User: The target is Group-specific protein, from the Terrabacteria group.

Target sequence: MTQYVYHRVPTQMQGNVLYPLNTLRQVFPSIYAAQVQKYKGRELILERLIPSLHCLWNDVLHLTPVHPRQLQKALVEAGFDVKGWQWFQIDPAVAEFTPENTTIYLYSPDKRDSGNFDKPLADFVPFSRERLAEVEELPAATRRYYRQMKEEGKRPLLFHLVPHILHRGNINVQNVAIINV

Starting minibinder: SESFEEIKKSKRFNKLQKGLRKFGVRKVLKAIKKDDPNAKELKNFLKYAGYKNLKDAKKDKYFKAFLKYFFQ

Predicted starting complex, target first:
């Protein structure tokens, strides 16, 4: 069975290539300037290292192994209004994922990125289909986090406690399926 | 000896990581892996971090832990 990884369709996208944020700085500086604003108040994340890929947190594309329907359902069950989402459904083989250019970040049991700016090497495992299959389900801890954020009147971080697929490279999405949830 | 977690909290280890970001993460690490003492980014990084050269740096426990973080 073909396993996929998912990336939101950006609201500001020029052309048919997904770029890591730090690559956008060089290719489309105005799009970079708009997107980097999400780190306002959290600027230290811009300096976070990925030890296994020898790069920065934003030198890679961040993809989710979790089907977006799982995210949508969990948010709706917690009481959030989820607007129509568009997601690229990306085949890792077509995007040329290898263990050398792609790693799976396993979340830290730490509640969040609370001043520990660099994650331990043990949190990063080389990409493989087997490991991808192990992280396809939305964690129960993430479901509890969404409910807690609703109760506190706060907007949740969508991928809190969700493993990330970190890919050092660009992805051409011209022929990539878009799913609506 | 000092645990890896204690070394990672040290001022010396943090300066190594700051230097890495300042002079280019991939360029510096690539130069270290190739053992290229003439790479400009590596020379600048070592000077920033307080080492004379790569040979001396590799003897230091903080630099050894730094290498283990990226190459282990």
């Amino acid at each position: 069975m073909t396993q996929y990884v998912y990336h939101r369709v950006p609201t500001q996208m020029q052309g048919n290539v997904l770029y890591p944020l730090n690559t956008l700085r060089q290719v489309f500086p105005s799009i970079y300037a708009a997107q980097v604003q999400k780190y306002k108040g959290r600027e230290l994340i811009l300096e976070r290292l990925i030890p296994s890929l020898h790069c920065l947190w934003n030198d890679v594309l961040h993809l989710t192994p979790v089907h977006p329907r799982q995210l949508q359902k969990a948010l709706v069950e917690a009481g959030f209004d989820v607007k129509g989402w568009q997601w690229f459904q990306i085949d890792p083989a077509v995007a040329e994922f290898t263990p050398e250019n792609t790693t799976i970040y396993l979340y830290s049991p730490d509640k969040r990125d609370s001043g520990n700016f660099d994650k331990p090497l043990a949190d990063f495992v080389p990409f493989s289909r087997e490991r991808l299959a192990e992280v396809e389900e939305l964690p129960a801890a993430t479901r509890r986090y969404y409910r807690q954020m609703k109760e506190e009147g706060k907007r949740p971080l969508l991928f809190h406690l969700v493993p990330h697929i970190l890919h050092r490279g660009n992805i051409n999405v011209q022929n990539v399926a878009i799913i609506n949830v | 000896s000092e645990s890896f977690e204690e070394i990672k909290k040290s001022k010396r280890f943090n300066k190594l990581q700051k230097g890495l970001r300042k002079f280019g993460v991939r360029k510096v690490l690539k130069a270290i892996k190739k053992d290229d003492p003439n790479a400009k980014e590596l020379k600048n990084f070592l000077k920033y971090a307080g080492y004379k050269n790569l040979k001396d740096a590799k003897k230091d426990k903080y630099f050894k832990a730094f290498l283990k973080y990226f190459f282990q």

Reply: All structures and binding effects here are predicted, not measured.

User: If the first step changes the binder's Q to R at position 17 and N to D at position 44, does predicted binding stay the same?

Reply: No, it increases, making this the incumbent. On helix 2, Q17 hydrogen-bonds to target D118; R17 forms a salt bridge there, keeps target L49 and adds F117. Binder K8 gains a hydrogen bond to D118's backbone. Position 44 has no lasting contact, so the charge pairing is the likelier cause.

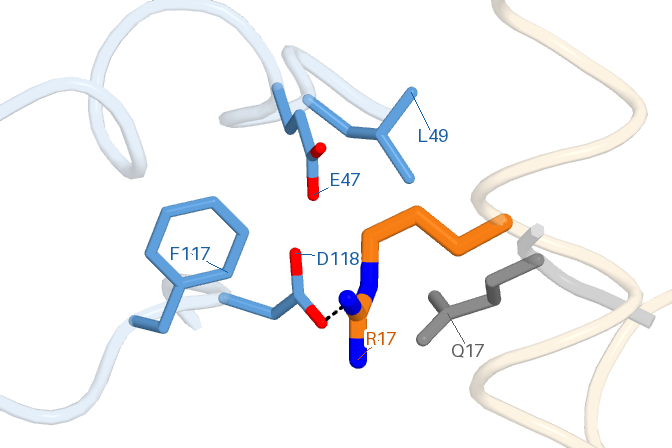
Q to R at position 17 near target L49, F117 and D118, with the old side chain gray, the new orange and target residues blue. Here and below, any dashes link polar atoms that lie close in one sampled model; only those that persist from model to model count as bonds in the text.

User: Do K to M at position 9 and R to M at position 26 improve predicted affinity over the incumbent?

Reply: No, it is poorer. On helix 3, R26 touches target H54 and R168 and hydrogen-bonds to L53's backbone; M26 keeps only R168. M9 merely grazes the target, and binder K8 loses its hydrogen bond. Either change could be responsible.

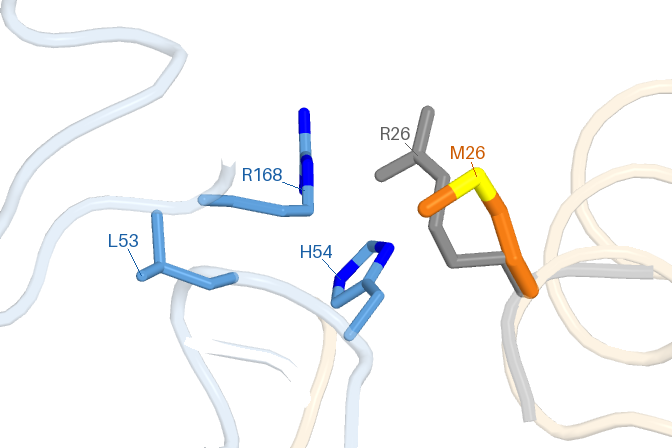
R to M at position 26, with target L53, H54 and R168.

User: Which way does modelled binding move with V to I at position 25 and Q to I at position 72?

Reply: Downward. I25 meets the same target residues as V25 (L49, H54, C55 and L56), while the binder's terminal residue moves from L121 to H54. The pose shifts and binder K8's hydrogen bond goes, perhaps because position 25 has little spare room.

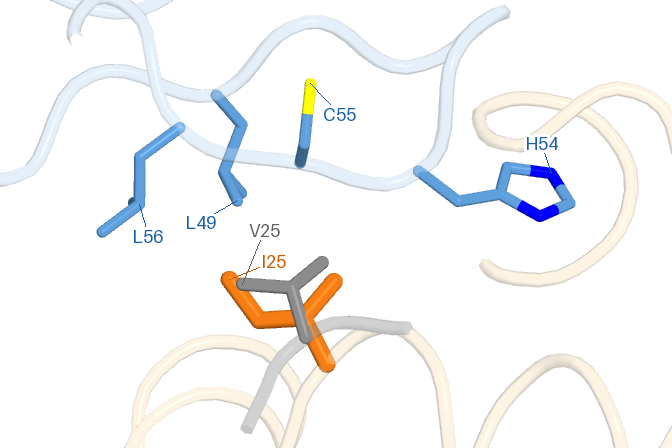
V to I at position 25, with target L49, H54, C55 and L56.

User: With L to Y at position 20 and R to E at position 26, is binding expected to be more or less avid?

Reply: Much less avid, with no reliable pose. Tyrosine may be too bulky where L20 rests on target L49. Glutamate might seem to suit target R168, but it cannot donate R26's hydrogen bond to the target backbone.

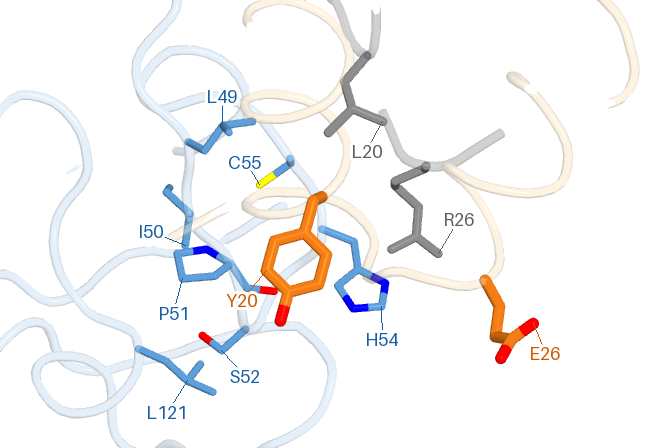
R to E at position 26 and L to Y at position 20, overlaid on the earlier pose near target L49, H54 and C55.

User: Would K to E at position 68 and Q to R at position 72 leave predicted binding unchanged?

Reply: No, it would decrease. E68 loses lysine's faint contact with target L121, while R72 lies against that leucine more fully than Q72. These small differences do not explain the drop.

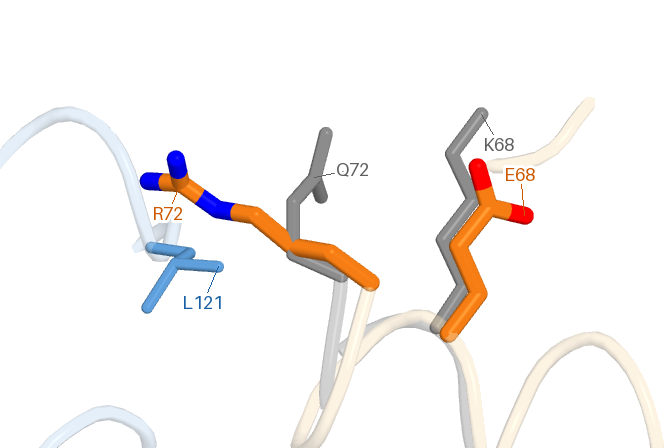
Q to R at position 72 and K to E at position 68, with target L121.

User: Do R to M at position 17 and K to R at position 68 give better computed affinity?

Reply: No, about equal, so the incumbent stays. M17 keeps target L49 but loses F117 and the D118 salt bridge, and binder K8's hydrogen bond disappears. Binder R21 may compensate by pairing with D118 and contacting E47 and L49. R68 still only brushes target L121.

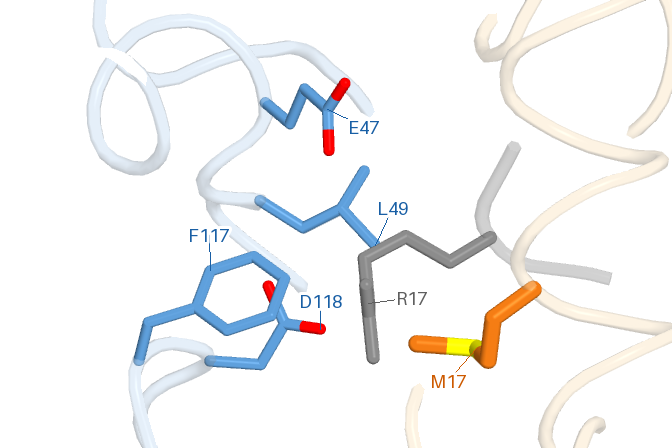
R to M at position 17, with target L49, F117 and D118.

User: What direction is predicted for K to A at position 8 and F to V at position 71?

Reply: Sharply downward, with no dependable placement. Alanine cannot make K8's hydrogen bond to target D118, and valine offers target H54 less surface than F71's ring. Trimming both may remove too much support.

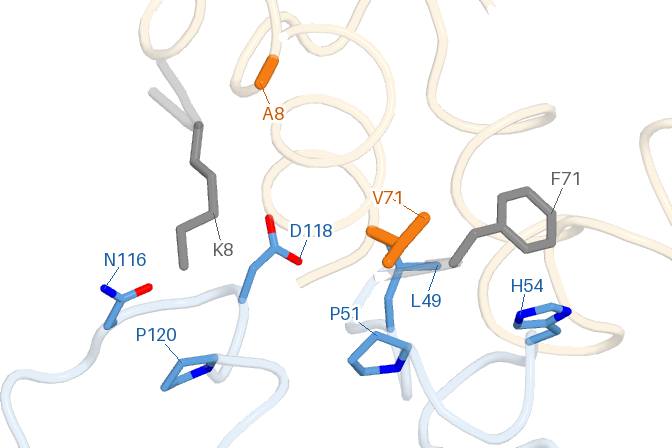
K to A at position 8 and F to V at position 71, overlaid on the earlier pose near target H54 and D118.

User: Is the variant with F to L at position 13 and F to R at position 70 modelled as more or less avid?

Reply: Far less avid, and its pose is uncertain. F13 only skims target D118, whereas F70, on helix 6, covers target L49, P51 and H54. Putting a charge on that largely nonpolar patch is the more plausible culprit.

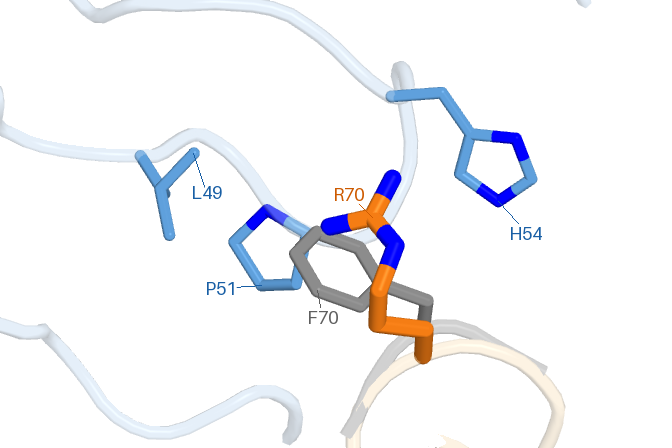
F to R at position 70, overlaid on the earlier pose near target L49, P51 and H54.

User: With E to I at position 5 and R to E at position 26, does predicted binding hold steady?

Reply: No, it falls steeply, leaving no trustworthy pose. E5 has no regular target contact. Both variants carrying E26 fare this way, which suggests that glutamate is a poor replacement for R26 beside target L53 and H54.

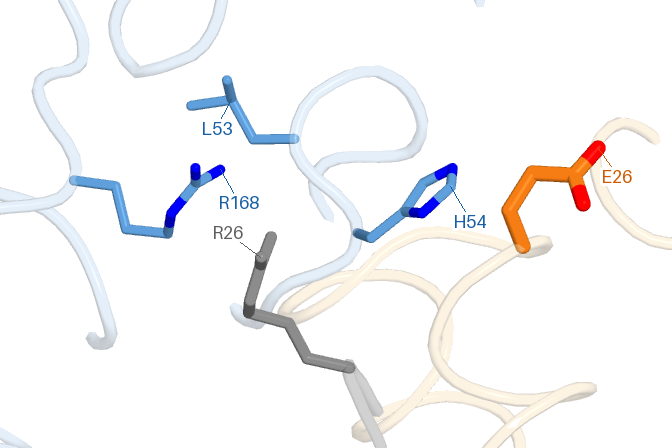
R to E at position 26, with target L53, H54 and R168.

User: Do V to A at position 25 and R to M at position 26 raise expected affinity?

Reply: Yes, and this becomes the incumbent. A25 keeps target C55 and L56 but releases L49 and H54. M26 trades target L53 and H54 for C55 and D59, and meets R168 without arginine's like charge. Binder F13 settles against L49. Since M26 fares worse alongside M9, its value may depend on context, perhaps on a smaller neighbor.

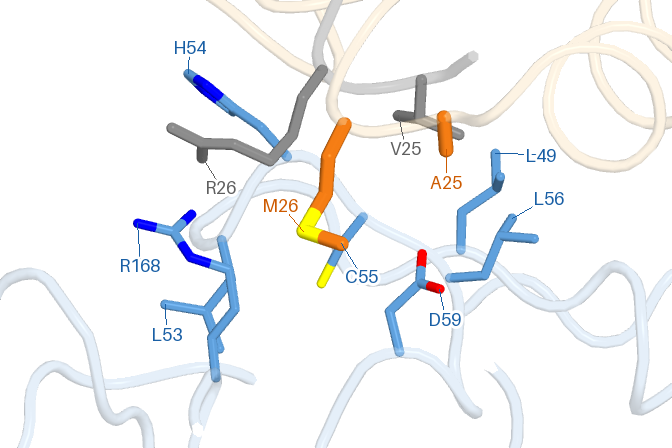
V to A at position 25 and R to M at position 26, with target C55, L56, D59 and R168.

User: Where does computed binding go with K to F at position 8 and R to F at position 17?

Reply: Far downward, without a credible pose. Phenylalanines can supply neither K8's hydrogen bond nor R17's salt bridge, both to target D118, and the rings may also crowd that loop.

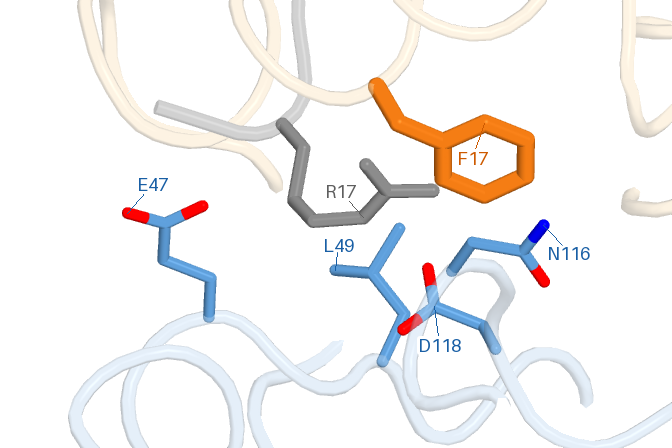
R to F at position 17, with target E47, L49, N116 and D118.

User: Does R to K at position 17 alone make predicted binding more or less avid?

Reply: Much less avid, with no settled pose. R17 lies along target E47, L49 and N116 and pairs with D118. Lysine keeps the charge, so arginine's reach or broader hydrogen bonding may matter in this incumbent.

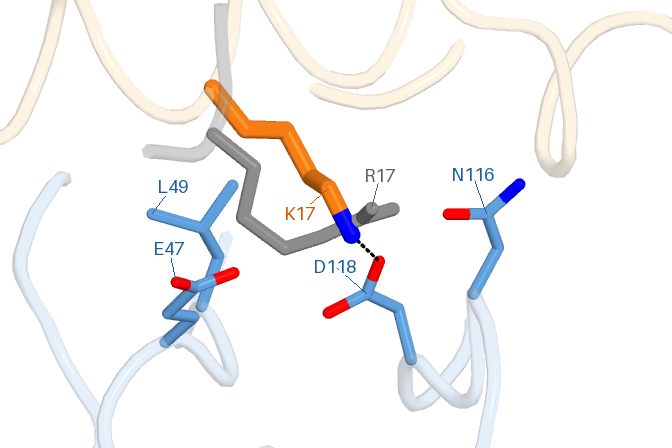
R to K at position 17, with target E47, L49, N116 and D118.

User: If K to M at position 8 is the only difference, is modelled binding the same?

Reply: No, it increases, giving a new incumbent. On helix 1, M8 rests against target D118 in place of lysine's hydrogen bond, so that bond is dispensable. Binder R21 also no longer sits near the like charge of target R25, which may help.

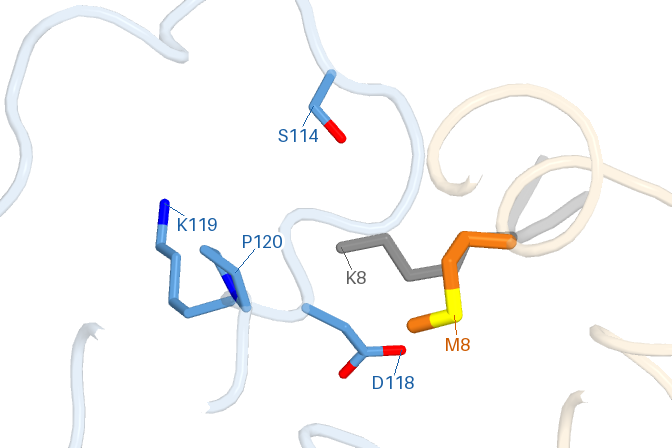
K to M at position 8, with target S114, D118, K119 and P120.

User: Do R to A at position 17 and K to D at position 33 give better predicted affinity?

Reply: No, far poorer, and the binder has no clear placement. Alanine cannot match R17's contacts with target E47, L49 and D118. That looks costlier than altering K33, which only grazes target H54, though neither change is isolated.

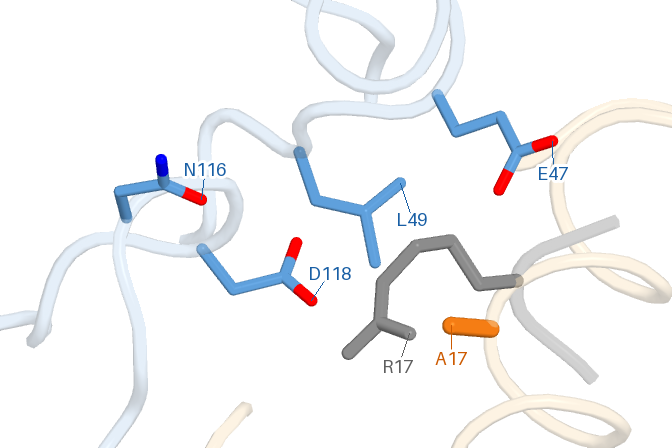
R to A at position 17, with target E47, L49 and D118.

User: Which direction is expected for R to Y at position 21?

Reply: Steeply downward, with no convincing pose. R21, on helix 2, touches target L46 and L56 and forms a salt bridge with E47. A rigid, neutral ring probably cannot do both jobs.

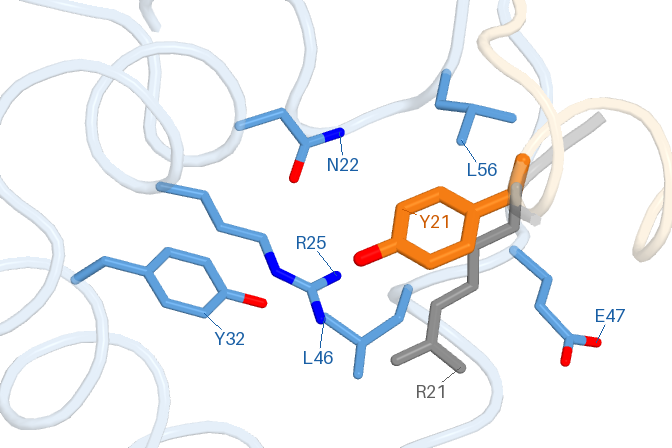
R to Y at position 21, overlaid on the earlier pose near target L46, E47 and L56.

User: With N to M at position 14 and L to I at position 20, is computed binding more or less avid?

Reply: Far less avid, again without a reliable pose. N14 has no persistent target contact and L20 only brushes target L49 and L56, so the contacts offer little explanation. The changes might disturb helix 2.

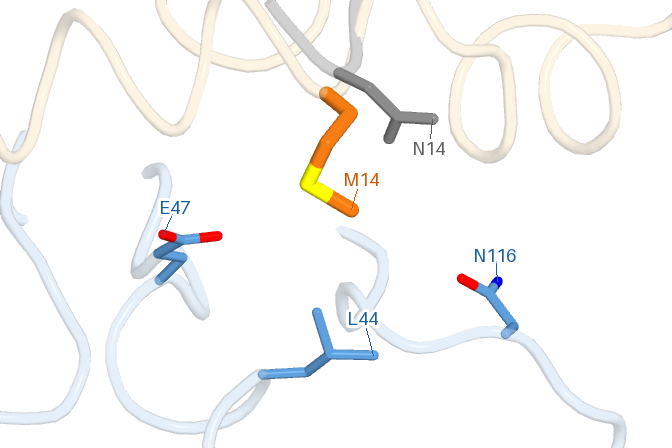
N to M at position 14, with target L44, E47 and N116.

User: Would R to K at position 17, now on the incumbent carrying M8, leave predicted binding the same?

Reply: Yes, about the same, and the incumbent stays. K17 keeps target E47, L49 and the D118 salt bridge. The same change is very costly alongside K8, so tolerance appears to depend on binder position 8.

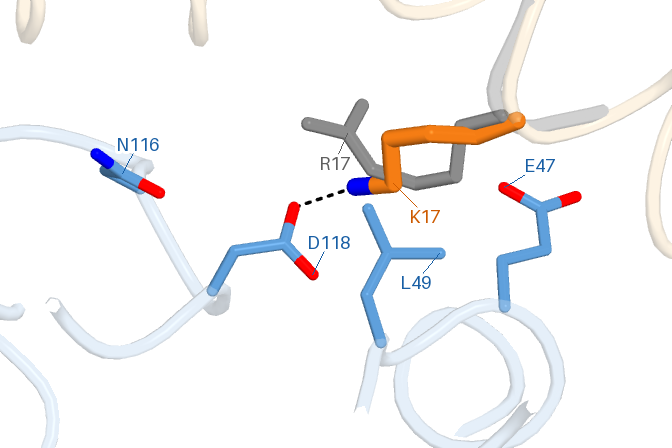
R to K at position 17, with target E47, L49 and D118.

User: Which design is best overall, and what does this target want?

Reply: The incumbent carrying M8, R17, A25, M26 and D44, which is predicted to bind far better than the start, with a confidently modelled interface.

Final sequence: SESFEEIMKSKRFNKLRKGLRKFGAMKVLKAIKKDDPNAKELKDFLKYAGYKNLKDAKKDKYFKAFLKYFFQ

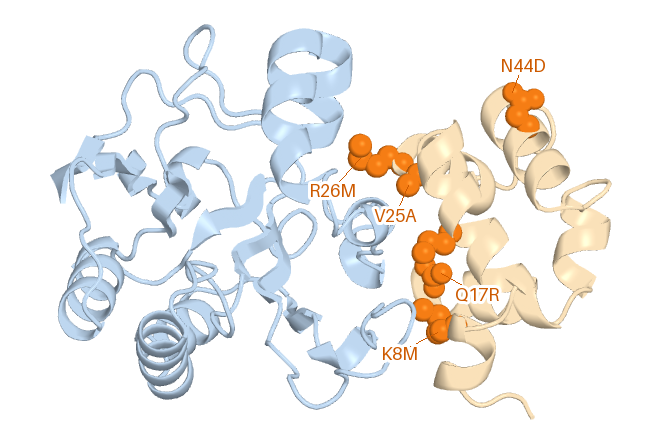
The final complex, with the target pale blue, the binder pale orange and side chains that differ from the start as orange spheres.

The predictions favor positive charges on binder helix 2: R17 facing target D118, and K18 and R21 facing E47. Lysine serves at position 17 only alongside M8, itself preferred to K8. On helix 3, they favor small A25 together with neutral M26 against target C55, L56 and R168. The binder's F13, L29, Y69, F70 and F71 provide hydrophobic and aromatic cover for target L49, P51 and H54.

They argue against tyrosine at binder position 21 and probably glutamate at 26. On the weaker evidence of paired changes, they also discourage alanine or phenylalanine at 17, more bulk at 25, replacing L20, and losing the rings at 70 and 71.